# Nanobody design against a chagasin domain protein

The surface covered by the binder was mostly β-strand, with exposed phenylalanine, leucine, isoleucine and proline side chains, some polar residues and adjoining loops. It belonged to a proteinase inhibitor I42 chagasin domain-containing protein from Planctomycetota, and the sequence used may be one domain of that protein. The binder was a 122-residue nanobody (VHH). All structures and outcomes here were computed, and none was measured by experiment.

Target sequence: MKIVLFTLCQAANIDIKNNLNILGAFDMITAAKVPAVYSCTLVLKMRFDKRDEGKKIFRISFIDADGKKLLPSLENEFFVAIPGGSSFCCMNFISPIQNLQLNRYGNYSIDFSIDGALVWSFELVVTEAKKTT

Starting nanobody: QVQLQESGGGLVQAGGSLRLSCAVSGSSFIFYSMDWYRQAPGKQRELVASLRAGKPPKYADSVKGRFTITRDNAKNTVYLQMNSLKPEDTAVYYCHAALQIYMPGLRGTEYWGQGTQVTVSS

Computed backbone of the complex, before any changes:
């Protein structure tokens, strides 16, 4: 399996041809103070092949600047089925993230695992808004 | 495994207030729509209040202006503040969570609490 796309954004949806529309992709948040509360969207596109068919469990973990989990991980079962006559399939993933609390400036990560194996680590940088004259 | 536990129900006189709590364990609720339903004896379960990502809170007409749904992400808990209670509000109140993820092949996307009794006396 392969990660084709992994990003945070302000909004996302899927068109009638099953293509992703992504508005406002970002990997940095500038905040005037912490704790800050932020809402956004997580988007993935994954490619699976015949070797990947069957039941899988994904896990999404938010890791703070100290290397600790920011909140309990999301873990869910999903099923990969490759259509007959095809050698692979692509799966879109769109999740809202509601009122995420960011307690510190620094480098955060969103870690994505399948069946206990880390597949992708997305870095999110939270920086202080500095403007004083 | 996600579990929902309601608390805060009880007996209250008409015009009084209660706050219901729904504690979520086993996952973060930031990925879920969180809802309160109620069911009075002999009636169908009805939606009371809902929190969905990117949308304002939604309420049943019968409770608008009296009930407020809120969340506390640090405690992984959703609240229903019920003010100006009426005998008609007497019901078992249920917390409900539904995963707000679009992805083909997902399994096990909805969860219900066991319910908490609210009784409003005249």
């Amino acid at each position: 399996m392969k990660i084709v796309l992994f990003t945070l954004c302000q909004a996302a949806n899927i068109d009638i041809k099953n293509n992703l529309n992504i508005l406002g992709a970002f990997d940095m948040i500038t905040a005037a103070k912490v704790p800050a509360v932020y809402s956004c969207t997580l988007v993935l596109k994954m490619r699976f092949d015949k070797r990947d068919e069957g039941k899988k469990i994904f896990r999404i973990s938010f890791i703070d600047a100290d290397g600790k989990k920011l909140l309990p991980s999301l873990e869910n079962e999903f099923f990969v089925a490759i259509p007959g006559g095809s050698s692979f399939c692509c799966m879109n993933f769109i999740s809202p993230i509601q009122n995420l609390q960011l307690n510190r400036y620094g480098n955060y990560s969103i870690d994505f695992s399948i069946d206990g194996a880390l597949v992708w680590s997305f870095e999110l940088v939270v920086t202080e808004a500095k403007k004083t004259t | 495994q996600v579990q929902l536990q309601e608390s805060g129900g009880g007996l209250v006189q008409a015009g009084g207030s209660l706050r219901l709590s729904c504690a979520v364990s086993g996952s973060s609720f930031i990925f879920y729509s969180m809802d309160w339903y109620r069911q009075a004896p002999g009636k169908q379960r009805e939606l009371v209040a809902s929190l969905r990502a990117g949308k304002p809170p939604k309420y049943a007409d019968s409770v608008k202006g009296r009930f407020t749904i809120t969340r506390d992400n640090a405690k992984n808990t959703v609240y229903l503040q019920m003010n100006s209670l009426k005998p008609e509000d007497t019901a078992v109140y249920y917390c409900h969570a539904a995963l707000q993820i679009y992805m083909p092949g997902l399994r096990g996307t909805e969860y219900w609490g066991q319910g908490t009794q609210v009784t409003v006396s005249s």

Numbering ran sequentially along each chain, without an antibody scheme. At the start, the binder's CDR1 lay against target F62, L71 and L74, and CDR2 met target P96 and Q98. CDR3 covered target F58, F78 and F93 and paired its backbone with target E77, F79 and I94. A script chose the swaps, and each mutant was built from and compared with the incumbent, the best design up to that point.

## 1. Y32T

Bottom line on Y32T: much poorer predicted binding. In CDR1, binder Y32 had rested on target L74 while its backbone hydrogen-bonded to target Q98. The mutant could not be placed reliably on the target. Threonine offered the same backbone groups, so the loss probably came from removing the ring, which may have supported the loop as well as the contact.

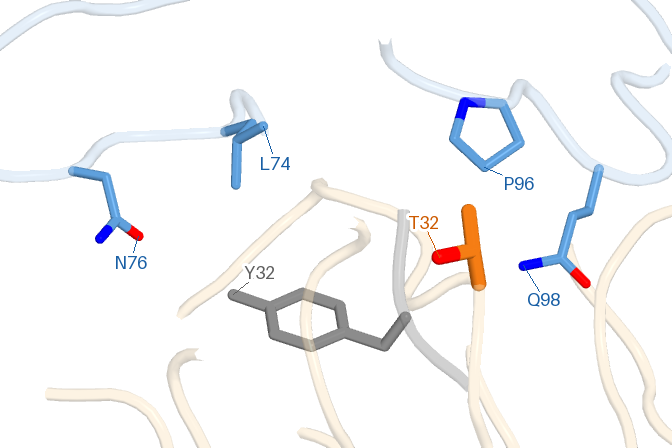
Y32T overlaid on the incumbent's pose, with the old side chain gray, the new one orange and target L74, N76, P96 and Q98 blue. Here and below, any dashes link polar atoms that lie close in one sampled model; the discussion ignores those that don't recur across predictions.

## 2. Y32D+G108L

Y32D+G108L likely disfavored complex formation, by a wide predicted margin. Aspartate put a charge where the binder's tyrosine had met hydrophobic target L74, and leucine enlarged a CDR3 glycine that had only grazed target N76. No dependable complex emerged. Losing the tyrosine may have been enough, given Y32T, but the two swaps were not separated.

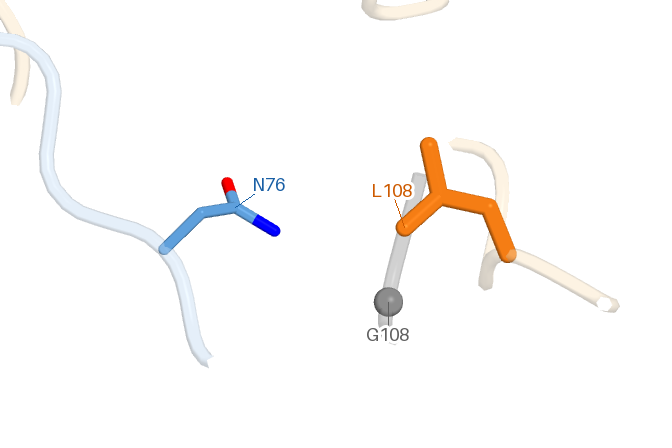
G108L overlaid on the incumbent's pose beside target N76.

## 3. F29R

The computed verdict on F29R was a large loss. Binder F29, in CDR1, had made only glancing contact with target Q98, yet the mutant had no settled binding mode. The contacts did not explain this. Possibly the phenylalanine held CDR1 in shape through hydrophobic packing that arginine could not supply.

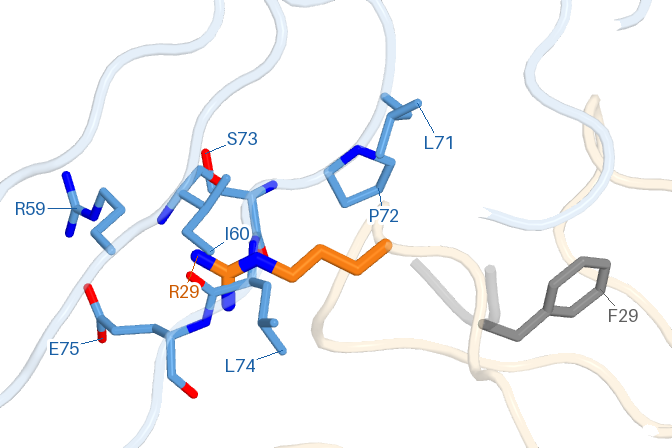
F29R superimposed on the incumbent's pose, with target residues including L71, P72, S73 and L74.

## 4. I101G+L106E

With I101G+L106E, the binder was expected to bind far less tightly. In CDR3, I101 had sat against target F93 and S95, and L106 against target F58. The model found no convincing placement for the mutant. Glycine removed a hydrophobic side chain and glutamate brought charge to an aromatic patch, so either could have been responsible.

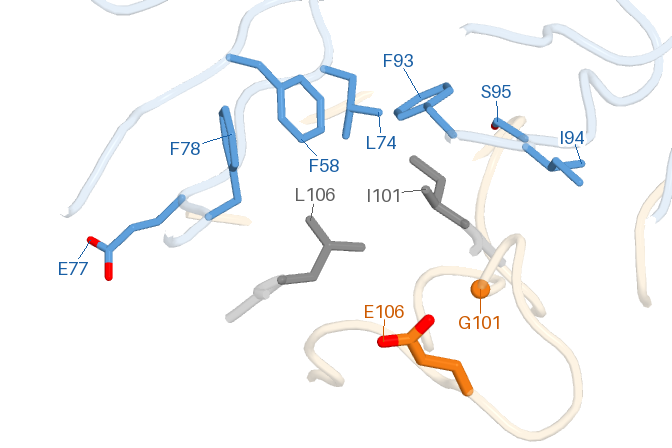
I101G+L106E laid onto the incumbent's pose, with target residues including F58, F78, F93 and S95.

## 5. G26D+G108S

Taking on G26D+G108S left predicted binding about unchanged. Binder G26 in CDR1 had lacked any steady contact, and aspartate only brushed target S73. Binder S108 grazed target N76 as the glycine had, while binder I30 picked up packing on target F62. Both swapped positions seemed peripheral enough to accept small polar groups, but neither swap was kept.

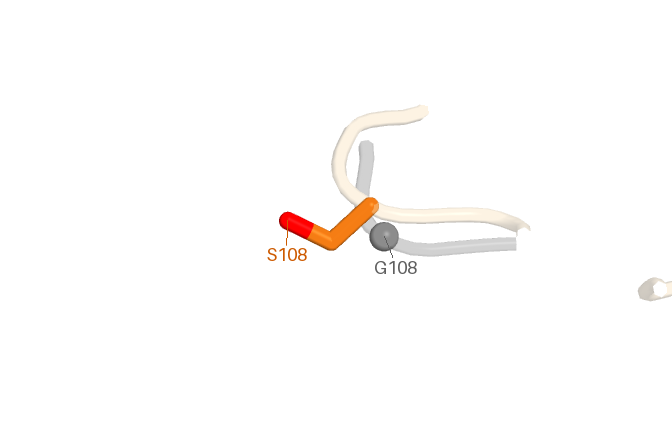
G108S, with no target residue near enough to be drawn.

## 6. S28R+F31I

Bottom line on S28R+F31I: a steep drop in predicted binding. These CDR1 residues had covered a hydrophobic stretch, S28 on target L71 and F31 on target F62 and L74. The mutant gave no trustworthy pose. Arginine may have been too large or too charged for that surface, or isoleucine may have lacked the reach of the ring.

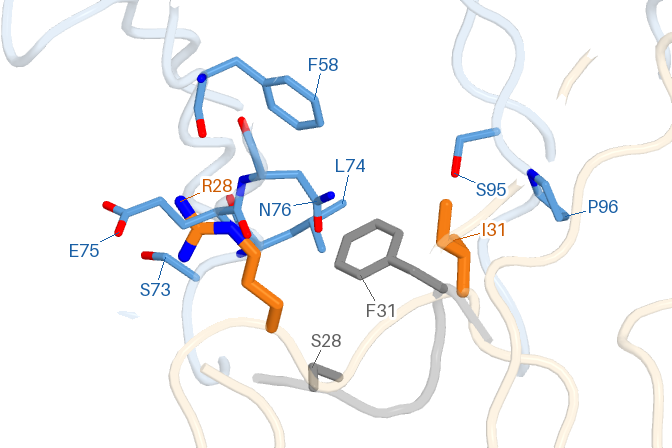
S28R+F31I overlaid on the incumbent's pose, with target residues including S73, L74, E75 and P96.

## 7. R52Y

R52Y likely left complex formation much as it was, according to the prediction. The arginine in CDR2 had scarcely reached target Q98, whereas tyrosine lay against both target P96 and Q98. Aromatic rings often sit well on proline, but here the added contact brought no clear benefit. The starting design remained the incumbent.

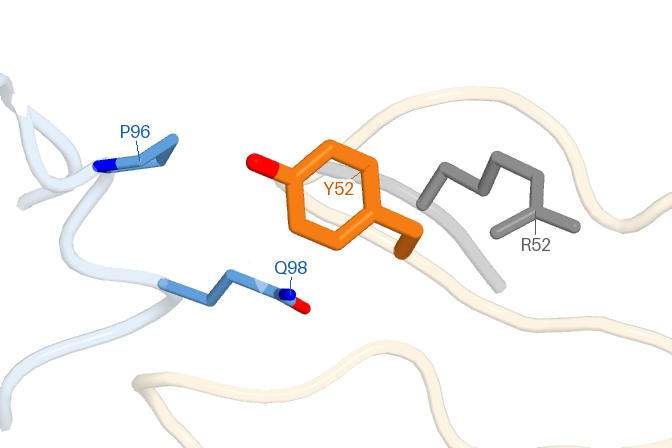
R52Y beside target P96 and Q98.

## 8. M103L

The computed verdict on M103L was a gain. At this CDR3 position, leucine contacted target F58, F78 and F93, just as methionine had. The new contacts appeared elsewhere: binder I30 met target F62, binder P104 met target M91, and the backbone of binder G108 hydrogen-bonded to target N76.

Leucine, shorter and less flexible than methionine, may have fitted the aromatic cluster more snugly and let the surrounding loop settle. The mutant became the incumbent, and M103L was carried forward.

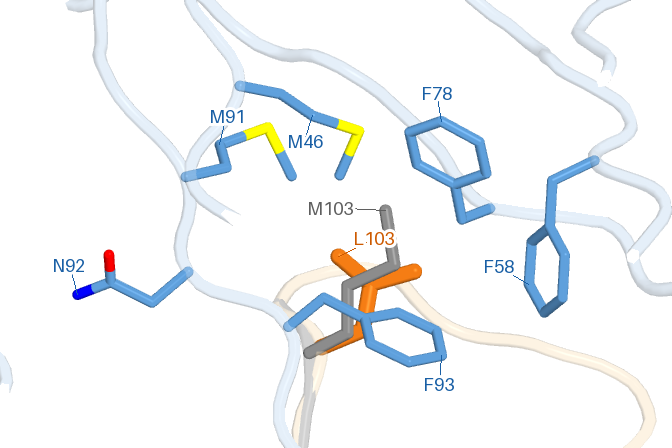
M103L among target M46, F58, F78, M91, N92 and F93.

## 9. L106P

With L106P, the binder was expected to bind much less tightly. Binder L106 had leaned on target F58, and with proline there the complex could not be modelled with confidence. Proline both shortened the hydrophobic reach and restricted the backbone. That may have disturbed neighboring G105 and R107, which had paired with the backbone of target F79 and E77.

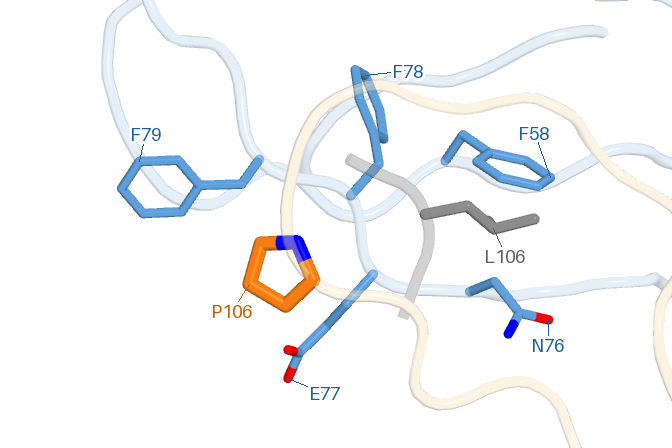
L106P laid onto the incumbent's pose near target F58, N76, E77, F78 and F79.

## 10. I101D

Taking on I101D resulted in a large predicted loss of binding. The isoleucine had packed against target F93 and S95, and the aspartate mutant had no reliable pose. This single swap showed that binder position 101 mattered in itself, probably because shielding a carboxylate from water beside a phenylalanine was costly.

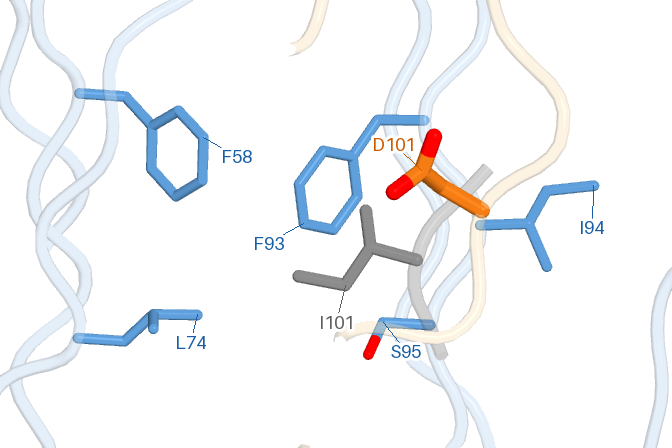
I101D superimposed on the incumbent's pose near target F58, L74, F93, I94 and S95.

## 11. G105L

Bottom line on G105L: predicted binding was essentially unaffected. Leucine kept the backbone hydrogen bond from this CDR3 position to target F79 and added side-chain contact with the same residue. The backbone pairing appeared to be what counted, and it did not require glycine. The swap was not retained.

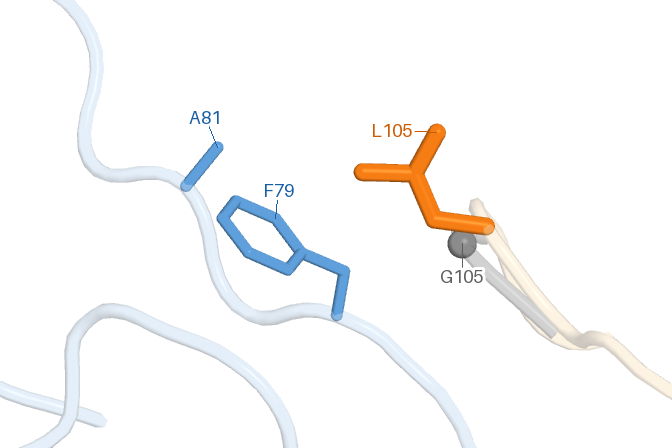
G105L beside target F79 and A81.

## 12. L103F+P104S

L103F+P104S likely disfavored complex formation, as modelled. Binder F103 retained target F58, F78 and F93 and also reached target M46 and M91. Binder P104 had packed on target M91, but serine only skimmed target F79, M91 and N92. Binder I30 lost target F62, and binder G108 lost its hydrogen bond to target N76.

The larger ring may have displaced the loop, or serine may have loosened a turn that proline had stiffened. The M103L design stayed the incumbent.

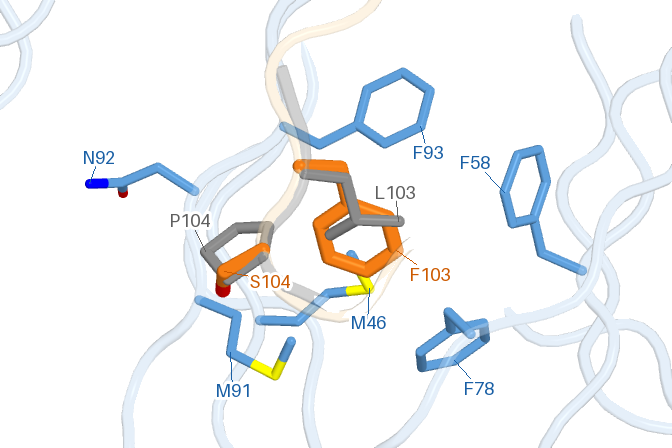
L103F+P104S among target M46, F58, F78, M91, N92 and F93.

## 13. I101V

The computed verdict on I101V was roughly neutral. Valine preserved the packing on target F93 and S95, while binder F31 gained target L71 and binder I30 lost target F62. Set beside the glycine and aspartate mutants, this suggested that position 101 needed a hydrophobic side chain but could spare a carbon. The incumbent kept its isoleucine.

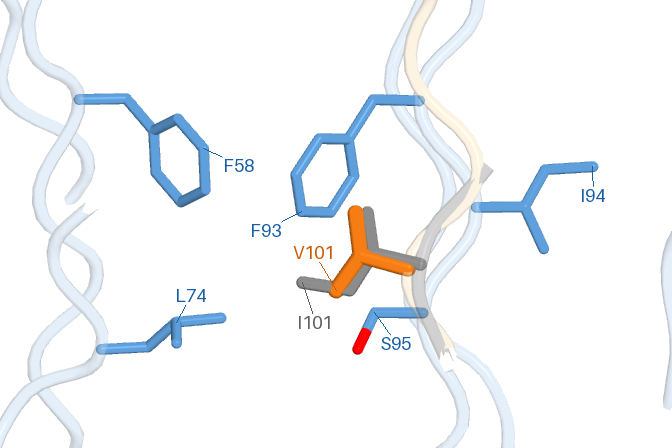
I101V near target F58, L74, F93, I94 and S95.

## 14. S27N+G54Y

With S27N+G54Y, the binder was expected to bind more tightly. In CDR1, S27 had only brushed target P72, S73 and L74. Asparagine packed against target L74 and hydrogen-bonded to target N76 and the backbone of target E75. In CDR2, G54 had made no lasting contact, whereas tyrosine lay on target P96 and hydrogen-bonded to target T41.

Binder S28 also gained packing on target P72 and a backbone pairing with target S73, although binder I30 lost target F62 and binder L99 lost target L74. Both swaps seemed to put underused positions to work, with side chains long enough to reach polar partners, so neither could take sole credit. Both joined M103L in the new incumbent.

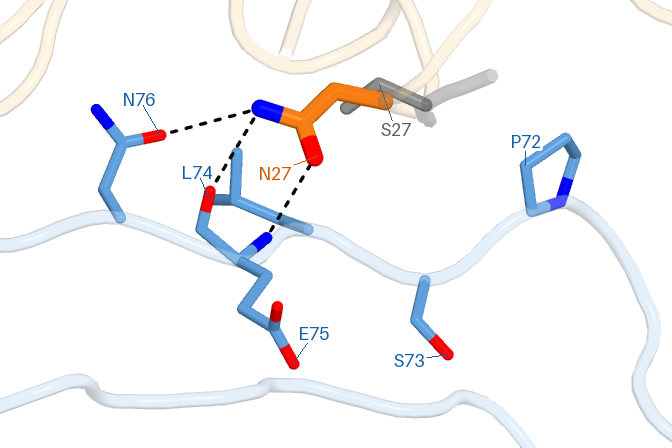
S27N beside target P72, S73, L74, E75 and N76.

## 15. I30N+P104S

Taking on I30N+P104S resulted in a large loss of predicted binding. Binder N30 kept isoleucine's contacts with target L71 and Q98, including the backbone pairing with Q98, and hydrogen-bonded to the backbone of target Q98 and N99. Binder S104 traded proline's packing on target M91 for light touches on target F78, F79 and M91.

Binder L99 and L103 gained target L74 and M91, respectively, but binder N27 lost its packing on target L74 and its bond to target N76, and binder S28 lost its packing on target P72. The new polar bonds may have pulled CDR1 out of position, though P104S had also appeared in an earlier losing mutant and could have contributed.

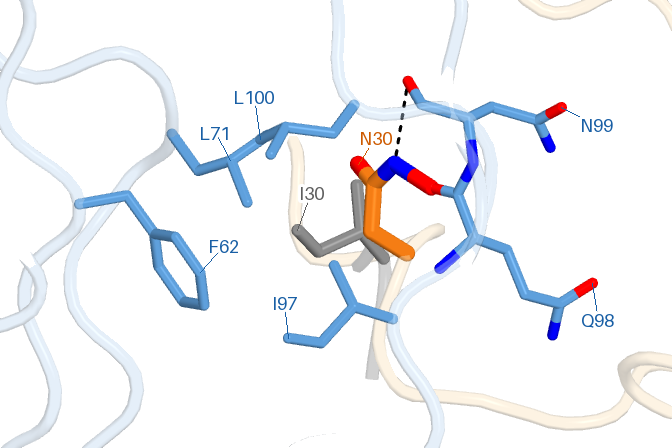
I30N among target F62, L71, I97, Q98, N99 and L100.

## 16. Y102G+R107K

Bottom line on Y102G+R107K: far poorer predicted binding. In CDR3, Y102 had contacted target I14 and N92 and paired with the backbone of target I94. Binder R107 had lain along target E77 and F79, with its backbone bonded to target N76 and E77. No credible pose remained. Glycine was the more drastic change, removing a ring and freeing the backbone, but an effect of lysine could not be excluded.

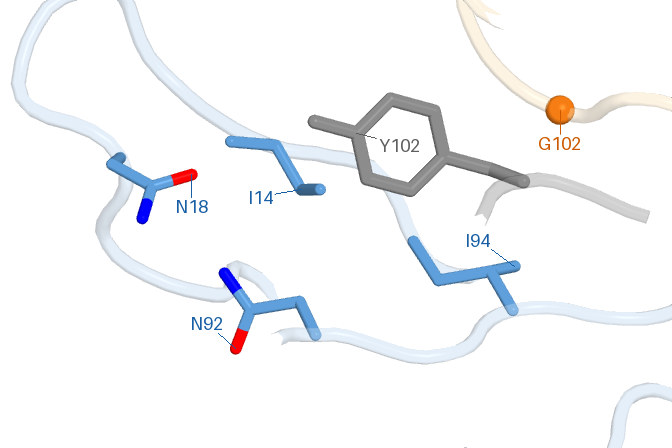
Y102G overlaid on the incumbent's pose near target I14, N18, N92 and I94.

## 17. N27S+F31N

N27S+F31N likely disfavored complex formation, and the predicted effect was large. Reverting binder position 27 removed the side chain that had engaged target L74, E75 and N76. At binder position 31, a small polar group replaced the ring on target F62 and L74. The mutant could not be confidently positioned. Both mutants lacking F31 had now fared badly, which pointed to a role for the ring, although each carried a second swap.

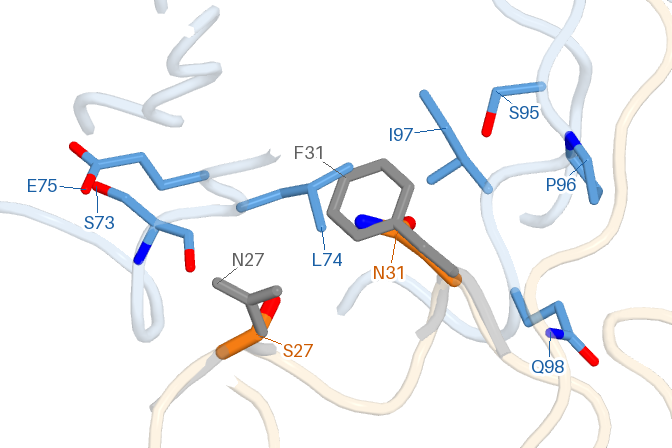
N27S+F31N laid onto the incumbent's pose, with target residues including S73, L74, E75 and P96.

## 18. Y32W

The computed verdict on Y32W was a large loss. In the incumbent, the only steady target contact of binder Y32 was its backbone hydrogen bond to Q98, yet tryptophan left no well-defined complex. Direct contacts did not account for this. Since smaller replacements had also failed, the size and shape of tyrosine may have been needed to organize the binder's loops.

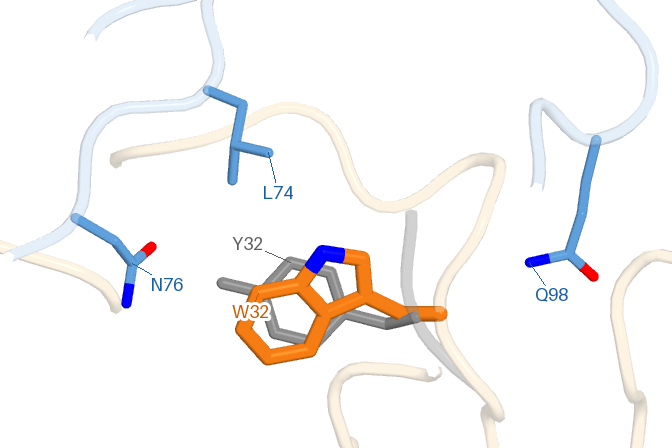
Y32W superimposed on the incumbent's pose near target L74, N76 and Q98.

## The best design

The best design carried S27N+G54Y+M103L. Its predicted binding was far better than that of the starting nanobody, and its interface was modelled with confidence.

Final sequence: QVQLQESGGGLVQAGGSLRLSCAVSGNSFIFYSMDWYRQAPGKQRELVASLRAYKPPKYADSVKGRFTITRDNAKNTVYLQMNSLKPEDTAVYYCHAALQIYLPGLRGTEYWGQGTQVTVSS

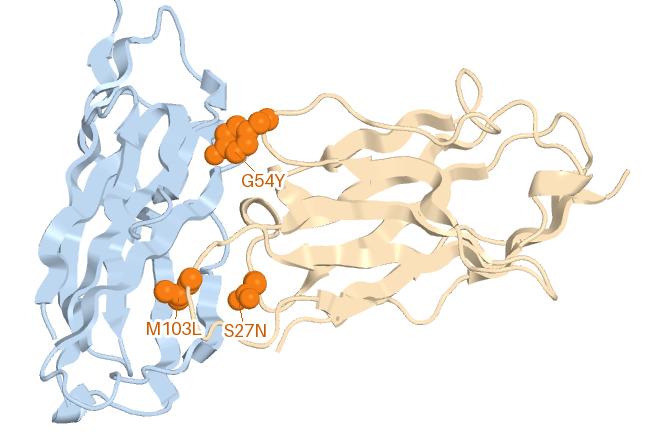
The whole final complex, with the target pale blue, the binder pale orange and the side chains changed by S27N+G54Y+M103L as orange spheres.

## What the target wanted from a binder

The predictions favored a CDR3 that paired its backbone with target E77, F79 and I94 while covering target F58, F78 and F93 with medium-sized hydrophobic side chains. In the binder, that meant isoleucine or valine at 101 and leucine at 103 and 106. Retaining Y102, P104 and R107 also looked prudent, although they were only changed in double mutants.

In CDR1, the predictions favored keeping F29 and Y32 despite their limited direct contact. Less certainly, they favored hydrophobic I30 and F31 over target F62, L71 and L74. Binder N27 and Y54 were favored as a pair, with an amide reaching target E75 and N76 and a phenolic ring reaching target P96 and T41.

The changes to avoid in the binder were charge at 29 or 101, proline at 106 and replacement of Y32, even by a larger aromatic. Extra contact alone was a poor guide, since tyrosine at 52 and leucine at 105 each touched more of the target without improving predicted binding.